# Nanobody design against a Microbacteriaceae ester cyclase

The site on this ester cyclase from Microbacteriaceae poses a problem of mixed chemistry. Phenylalanine, valine and proline side chains offer nonpolar surface, but they lie among acids, amides and an arginine, spread over helices, strands and loops. A binder has to cover the greasy patches while supplying partners for the polar groups it takes away from water. All structures and binding effects described here come from computation, with none measured in an experiment.

Target sequence: MSDEENFELVRRFNQVPGKDLSVLDELVAPDFVVHGGNGLEVRGRESWRQFLLTAGEQFQGEDVESGIDELIGNGDLVAERWWIRTPVGIRRGITLHRVADGKLQEDWVVFEDIPADGATPPAAAS

Starting nanobody (VHH) sequence: QVQLVESGGGLVQPGRSLRLSCAASGYISGFFFAAWYRQAPGKQRELVASIFGDGTTNYADSVKGRFTISRDNGKNTVYLQMNSLKPEDTAVYYCNVGLGKYWGQGTQVTVSS

Backbone model:
């Protein structure tokens, strides 16, 4: 389990929202846990799948983009510095990933949100 | 899919208070952005208050100091506490989550003597 193999696992994990969620069986352990910040905690791969089917939809628009600024590996741990840009603001954060047996086991997320100056309200739903 | 149910609107006298609720059928704490908008007759829909995932809030100048947005993640609900209501606050109030993807049907607030 090299750092580069772990980095690729994290990159694939970040690409899952808005795609075929069946790939989660390859990427995360059955008992995968996300400590998502601000009291969010999702326990289990199936609960994470449901989270992506609901809240994850917010990140599937042409006006949302994201990126990884840095990946740092140390043994079973990967630290990821990332950002998400939306019309209403920027989220940036750090996730610590624990990897074992070629799969993500546990994530710890911290983030901050920076509102866009003069942001235009989203269009009314029709 | 996320469904939103707004409540708490009504007819009140100037100077009174109302609390609007927006209950979501999902993980409200997972949304990047939740907001209340309002639309008066003949006017464009305007942002009233917003709350981000980290707890950061923002308010329109016209409601600062009078309105408070908050969130209860255990109940999957976003609130708007509206104090010192004025006739110009009369509008249909809408809850939005998911960056414009999910909207409630709206709740009418009327401030009149």
């Amino acid at each position: 389990m090299s750092d580069e193999e772990n980095f690729e696992l994290v990159r694939r994990f970040n690409q899952v929202p808005g795609k075929d969620l069946s790939v989660l069986d390859e990427l995360v352990a059955p008992d995968f846990v996300v400590h998502g910040g601000n009291g969010l905690e999702v326990r289990g791969r199936e609960s994470w799948r449901q989270f992506l089917l609901t809240a994850g939809e917010q990140f599937q628009g042409e006006d949302v983009e994201s990126g990884i600024d840095e990946l740092i590996g140390n043994g079973d741990l990967v630290a990821e510095r990332w950002w998400i840009r939306t019309p209403v603001g920027i989220r940036r954060g750090i996730t610590l990933h624990r990897v074992a047996d070629g799969k993500l086991q546990e994530d710890w997320v911290v983030f901050e949100d920076i509102p866009a100056d003069g942001a235009t309200p989203p269009a009314a739903a029709s | 899919q996320v469904q939103l149910v707004e409540s708490g609107g009504g007819l009140v006298q100037p100077g009174r208070s109302l609390r609007l609720s927006c209950a979501a059928s999902g993980y409200i704490s997972g949304f990047f952005f939740a907001a209340w908008y309002r639309q008066a007759p003949g006017k464009q829909r305007e942002l009233v208050a917003s709350i981000f995932g980290d707890g950061t809030t923002n308010y329109a100048d016209s409601v600062k100091g009078r309105f408070t947005i908050s969130r209860d993640n255990g109940k999957n609900t976003v609130y708007l506490q509206m104090n010192s209501l004025k006739p110009e606050d009369t509008a249909v109030y809408y809850c939005n989550v998911g960056l414009g993807k999910y909207w409630g049907q709206g709740t009418q607030v009327t401030v009149s003597s």

Residues are numbered sequentially along each chain, without an antibody numbering scheme. In the starting model, the binder's CDR1 loop reaches from the target helix around Gln58 to the region around Val88. CDR2 lies against the target strand from Phe111 to Asp113, and CDR3 meets target Glu57, Gln58, Thr86 and Val88. A script chooses the mutations, and each variant is compared with the best design so far, called the reference.

## 1. Phe33Pro and Asp54Tyr

Phe33Pro in CDR1 and Asp54Tyr in CDR2 together come out far behind in the prediction. In the reference, binder Phe33 rests against target Val88, while binder Asp54 lies along target Phe111, Glu112 and Asp113 and hydrogen bonds to Asp113 through both backbone and side chain. The variant has no reliable pose. Proline could distort CDR1 and tyrosine could crowd the strand, but their effects cannot be separated. The starting design remains the reference.

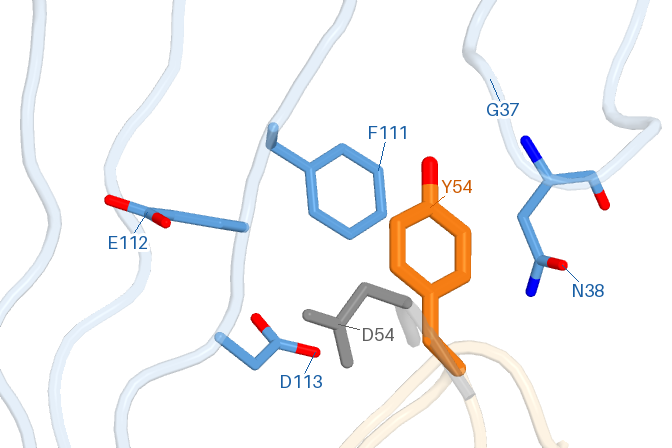
Asp54Tyr is shown with the old side chain in gray, the new one in orange, and target Gly37, Asn38, Phe111, Glu112 and Asp113 in blue. Dashes in these pictures mark polar contacts in a single prediction; the text counts only contacts that most of the models share.

## 2. Asp54Thr

With Asp54Thr alone, predicted binding is weaker. Binder Asp54 sits close to target Asp113, so removing its negative charge might seem helpful, yet the variant cannot be placed with confidence. A plausible reading is that the aspartate's hydrogen bond to the target backbone outweighs the repulsion, and that branched threonine reproduces it poorly. The mutation is dropped.

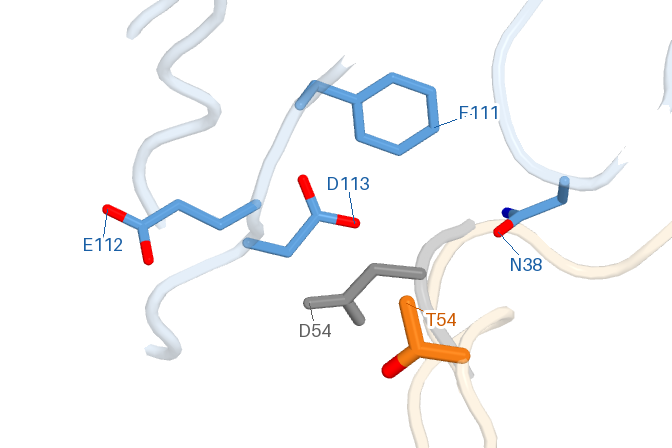
Asp54Thr is shown beside target Asn38, Phe111, Glu112 and Asp113.

## 3. Lys101Arg

Lys101Arg in CDR3 comes out about level with the reference in the prediction. The lysine lies against target Glu57, and the arginine keeps that contact while also reaching Gln58. Elsewhere, binder Ser29 picks up target Leu40. Both side chains offer a positive charge near an acid, which may explain why they are interchangeable here. The added contacts bring no clear benefit, and Lys101 stays.

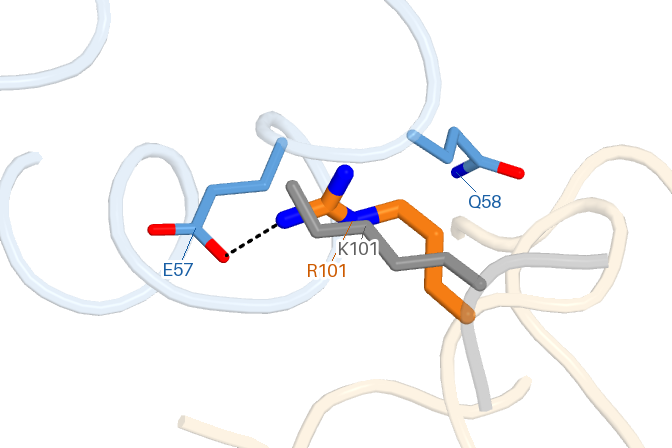
Lys101Arg is shown next to target Glu57 and Gln58.

## 4. Phe31Leu and Asp54Asn

The variant carrying Phe31Leu and Asp54Asn is far inferior by the score. Binder Phe31, in CDR1, ordinarily covers Ala55 and Gln58 on the target helix. Leucine keeps the hydrophobicity without the flat ring, while asparagine keeps the shape of Asp54 without its charge. No dependable pose emerges to show which loss matters more, and neither mutation is kept.

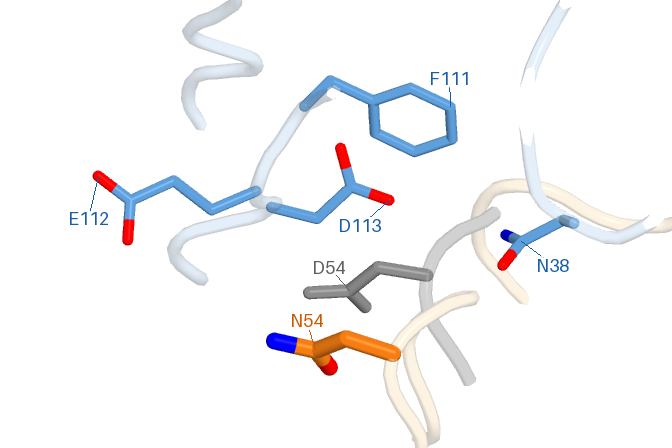
Asp54Asn is shown among target Asn38, Phe111, Glu112 and Asp113.

## 5. Gly98Pro

Gly98Pro in CDR3 falls behind in the prediction. Binder Gly98 only grazes target Gln58, so there is little direct contact to lose, but the variant's placement is uncertain. Glycine allows backbone angles that proline forbids, and the cost may lie in the shape of the loop. The reference is unchanged.

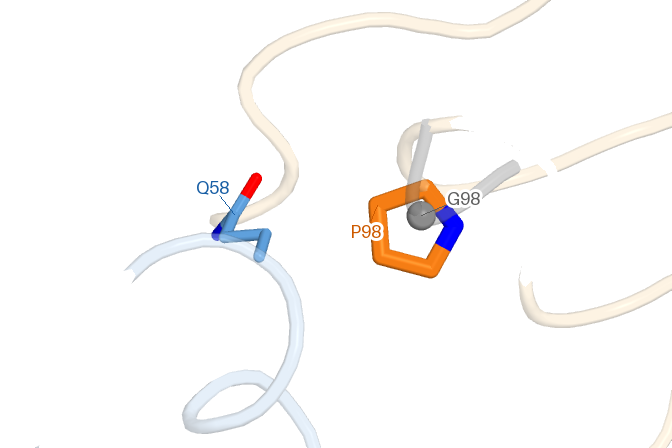
Gly98Pro is shown with target Gln58.

## 6. Gly30Pro and Asp54Thr

Combining Gly30Pro in CDR1 with Asp54Thr gives weaker predicted binding. In the reference, the backbone of binder Gly30 hydrogen bonds to target Gln58, an arrangement that proline, rigid and lacking an amide hydrogen, could disturb. However, the variant yields no trustworthy pose, and Asp54Thr is already unfavorable alone, so the proline's own effect is unresolved. Both are discarded.

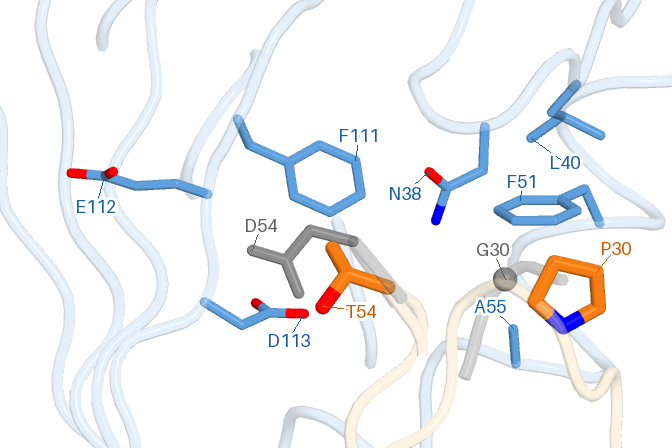
Gly30Pro and Asp54Thr are shown with target residues including Asn38, Leu40, Phe51, Ala55, Phe111 and Asp113.

## 7. Phe33Arg and Gly100His

Phe33Arg in CDR1 and Gly100His in CDR3 together come out far ahead in the prediction. Binder Arg33 rests on target Val88 as the phenylalanine does. Where binder Gly100 only brushes target Pro122 and Ala123, His100 sits against Pro121 and Pro122.

Aromatic rings often pair well with proline, and arginine can supply nonpolar contact through its stem while its charge may suit a generally acidic target. Either mutation, or both, could account for the gain. This variant becomes the reference.

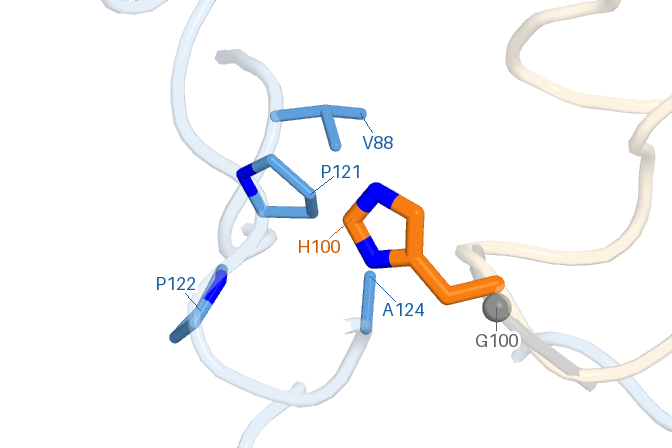
Gly100His is shown with target Val88, Pro121, Pro122 and Ala124.

## 8. Tyr27Leu and Lys101Leu

With Tyr27Leu in CDR1 and Lys101Leu in CDR3, predicted binding is much weaker. Binder Tyr27 contacts target Phe51 in the reference, whereas Lys101 now only skims target Glu57 and Gln60. The variant finds no convincing position on the target. Losing the aromatic pairing is one possible cause and losing a positive charge is another. The pair is not carried forward.

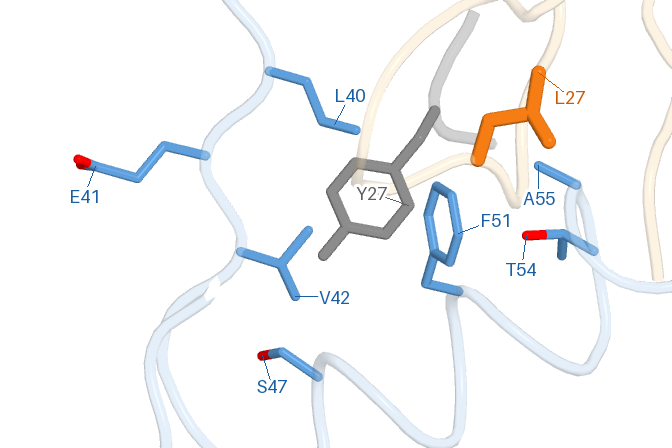
Tyr27Leu is overlaid on the reference pose, near target residues including Leu40, Val42, Phe51 and Thr54.

## 9. Phe31Tyr

Phe31Tyr is superior by the score. In the current reference, binder Phe31 touches target Thr54 and Gln58, and the tyrosine settles on Ala55 instead. The added hydroxyl shows no hydrogen bond to the target, so the contacts do not fully explain the gain. A ring with a polar tip may simply sit better on this part of the helix. Tyr31 joins Arg33 and His100 in the reference.

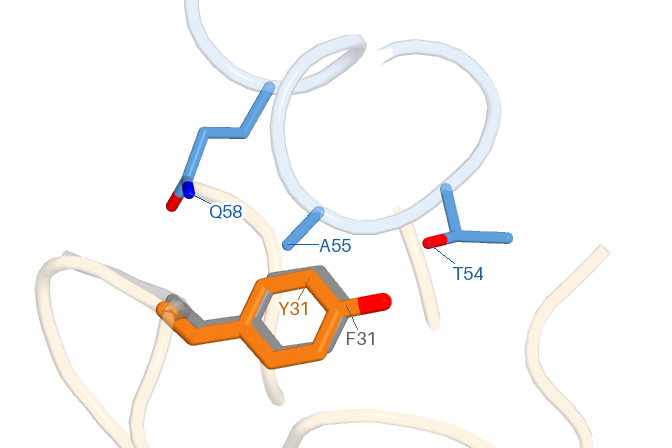
Phe31Tyr is shown against target Thr54, Ala55 and Gln58.

## 10. Ser29Phe and Asp54Thr

Ser29Phe in CDR1, paired with Asp54Thr, lands far behind in the prediction. Binder Ser29 lies at the fringe of target Asn38, Gly39 and Leu40, where a bulky ring may not fit. Threonine again removes the carboxylate that bonds to the target strand. Without a reliable pose the loss cannot be divided between them, and the reference stands.

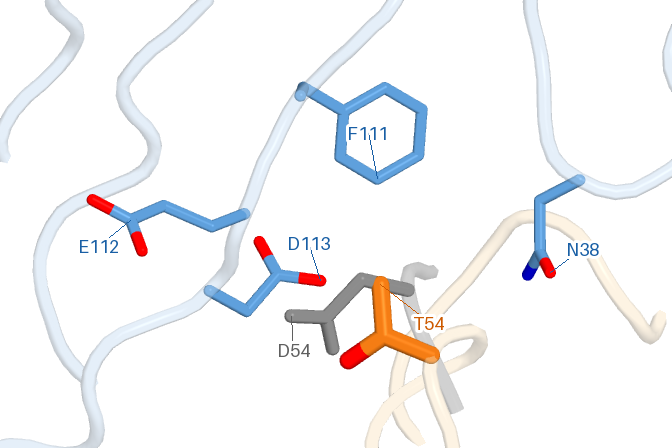
Asp54Thr is shown near target Asn38 and the strand from Phe111 to Asp113.

## 11. Asp54Asn

Asp54Asn by itself makes predicted binding much weaker. Binder Asn54 still touches target Phe111 and Asp113, and its backbone still bonds to Asp113. It loses the contact with Glu112 and the side-chain hydrogen bond to the backbone of Asp113. The backbone bond from binder Phe32 to target Arg91 also disappears.

The two side chains are nearly the same size, which points to chemistry as the cause. A carboxylate accepts a hydrogen bond from a backbone NH more strongly than a neutral amide does, and that appears to matter more than relief from the neighboring negative charge. Asp54 is retained.

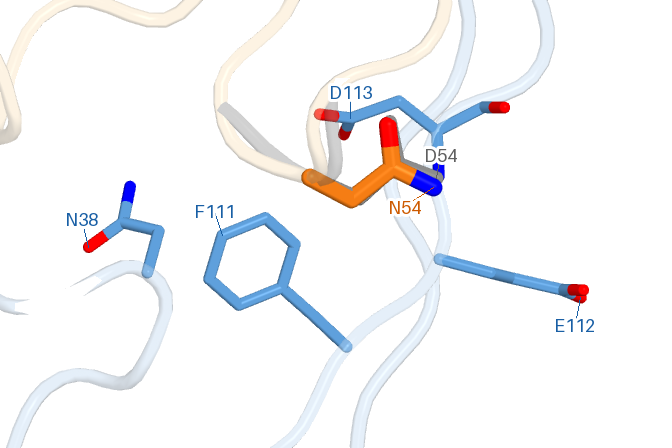
Asp54Asn is shown alongside target Asn38, Phe111, Glu112 and Asp113.

## 12. Tyr27Phe

Tyr27Phe is inferior by the score, and by a wide margin. Binder Tyr27 now lies on a nonpolar patch formed by target Leu40, Val42 and Phe51. Phenylalanine would seem to suit that patch, yet the variant has no credible pose. The tyrosine shows no hydrogen bond to the target, so its contacts leave the importance of the hydroxyl unexplained. Tyr27 stays.

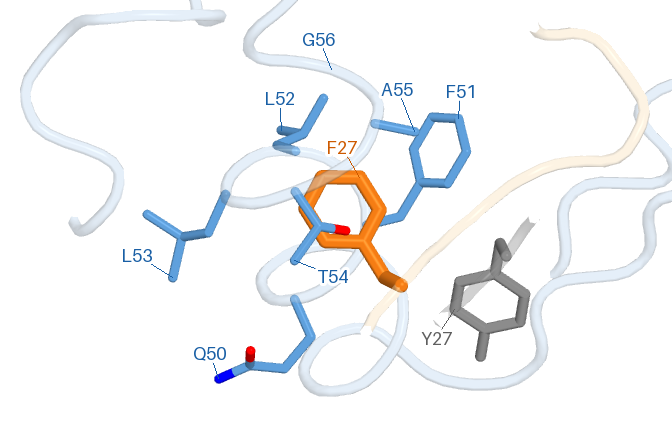
Tyr27Phe is overlaid on the reference pose beside the target stretch from Gln50 to Gly56, including Phe51.

## 13. Phe52Arg and Asp54His

The CDR2 mutations Phe52Arg and Asp54His leave the variant far behind in the prediction. Binder Phe52 spans target Val88, Asp113 and Pro115 in the reference. Arginine could in principle pair with Asp113, but no well-defined pose supports that idea. Giving up a ring against valine and proline may be costly, as may losing the Asp54 carboxylate. Neither mutation is adopted.

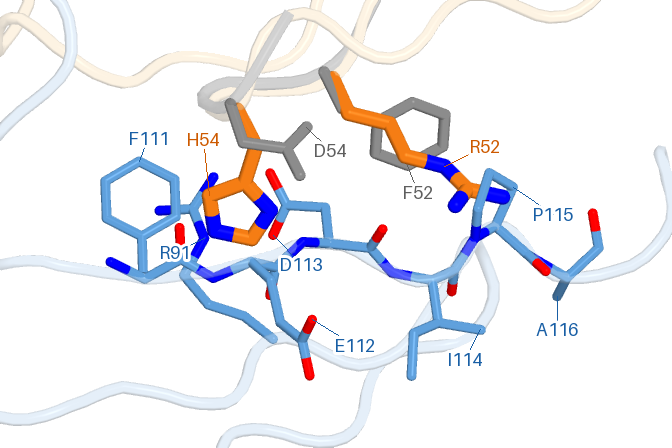
Phe52Arg and Asp54His are overlaid on the reference pose, with target Arg91 and the stretch from Phe111 to Ala116.

## 14. Ser29Leu and Asp54Leu

For Ser29Leu with Asp54Leu, predicted binding is weaker. Binder Leu29 makes no consistent contact, while Leu54 touches target Asn38 and Phe111 but has no hydrogen bonds to Asp113.

The nanobody also shifts on the target. Binder Tyr27 leaves target Phe51 and bonds to Gln58, the backbone of binder Gly30 switches from target Gln58 to Asn38, and binder Tyr31 moves from target Ala55 to Gly36. This would fit Asp54 holding the binder in register, although Leu29 may contribute. The reference is kept.

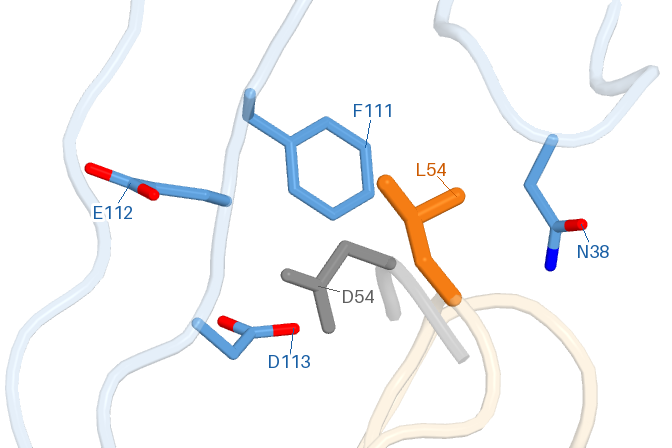
Asp54Leu is shown with target Asn38, Phe111, Glu112 and Asp113.

## 15. Arg33Ile

Arg33Ile proves far inferior by the score. Binder Ile33 keeps the contact with target Val88 and adds a backbone hydrogen bond to Gln58, and binder Leu99 also reaches Val88. But the pose moves: binder Gly30 and Phe32 lose their backbone bonds to target Gln58, and binder Tyr31 leaves target Ala55. A more hydrophobic neighbor for valine apparently does not make up for unseating the rest of CDR1. Arg33 remains.

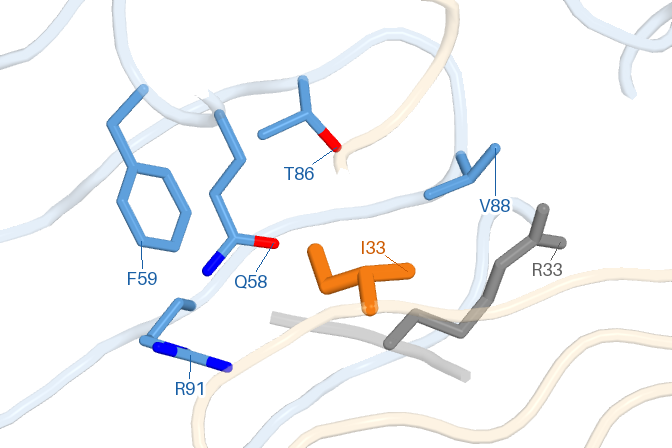
Arg33Ile is shown among target Gln58, Phe59, Thr86, Val88 and Arg91.

## 16. Arg33Asn

Arg33Asn gives much weaker predicted binding. The arginine rests on target Val88, whereas the asparagine variant cannot be positioned reliably. Since both a nonpolar and a polar replacement fare badly, arginine's length or charge may be what counts, though no salt bridge to the target appears. The mutation is set aside.

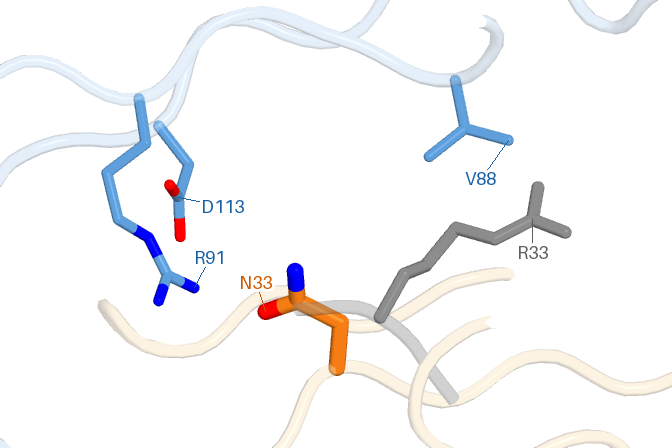
Arg33Asn is overlaid on the reference pose, near target Val88, Arg91 and Asp113.

## 17. Gly53Val

Gly53Val in CDR2 comes out far behind in the prediction. The backbone of binder Gly53 hydrogen bonds to target Asn38 and Asp113. Valine keeps the bond to Asp113 and gains contact with Phe111, and binder Arg45 picks up target Ala124, but the bond to Asn38 is lost. Glycine probably allows a close approach or a backbone shape that a branched side chain hinders. Gly53 is kept.

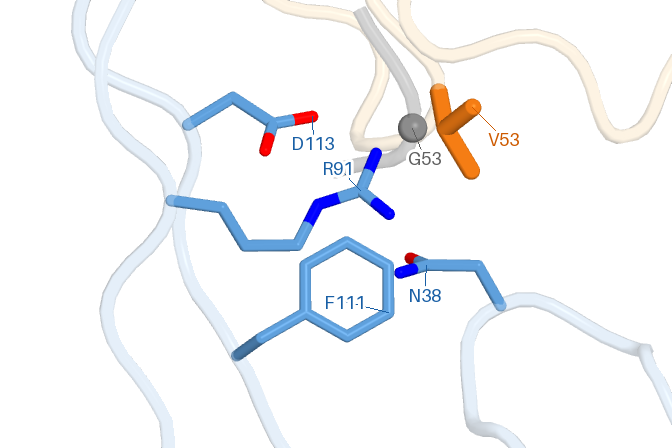
Gly53Val is shown with target Asn38, Arg91, Phe111 and Asp113.

## The resulting design

The best design overall is variant 9, which carries Phe31Tyr, Phe33Arg and Gly100His. Its predicted binding is much stronger than that of the starting nanobody, and its interface is modelled with confidence.

Final sequence: QVQLVESGGGLVQPGRSLRLSCAASGYISGYFRAAWYRQAPGKQRELVASIFGDGTTNYADSVKGRFTISRDNGKNTVYLQMNSLKPEDTAVYYCNVGLHKYWGQGTQVTVSS

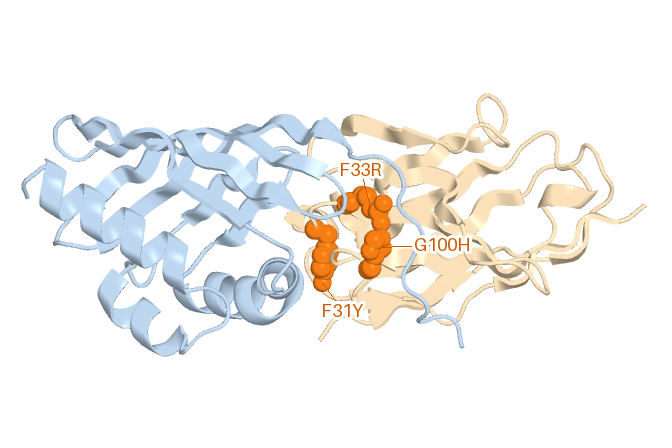
The whole final complex is shown with the target in pale blue, the binder in pale orange, and the side chains from Phe31Tyr, Phe33Arg and Gly100His as orange spheres.

## What this target wants from a binder

The predictions favor a CDR2 that hydrogen bonds closely to the target strand. That means glycine at binder position 53, with its backbone meeting target Asn38 and Asp113, and aspartate at 54, with its side chain bonding to the backbone of Asp113 despite the like charge. Every variant that replaces Asp54 falls behind. Next to them, binder Phe52 covers target Val88 and Pro115, though it is never varied alone.

In CDR1, the predictions favor tyrosine at 27 over target Leu40, Val42 and Phe51, tyrosine at 31 on target Ala55, and arginine over isoleucine or asparagine at 33. The backbones of binder Gly30 and Phe32 hold target Gln58. Phe32 also lies against target Phe59 and the segment from Thr86 to Arg91, so it looks central, although no variant tests it. In CDR3, histidine at 100 beside target Pro122 is favored in combination with Arg33, and position 101 accepts lysine or arginine in the starting design.

The modelled results argue against proline in these loops, a substitution isolated only at position 98, and against assuming that near matches such as Asp54Asn or Tyr27Phe are harmless. They also disfavor adding nonpolar contact at the expense of the existing hydrogen bonds to target Asn38, Gln58 and Asp113.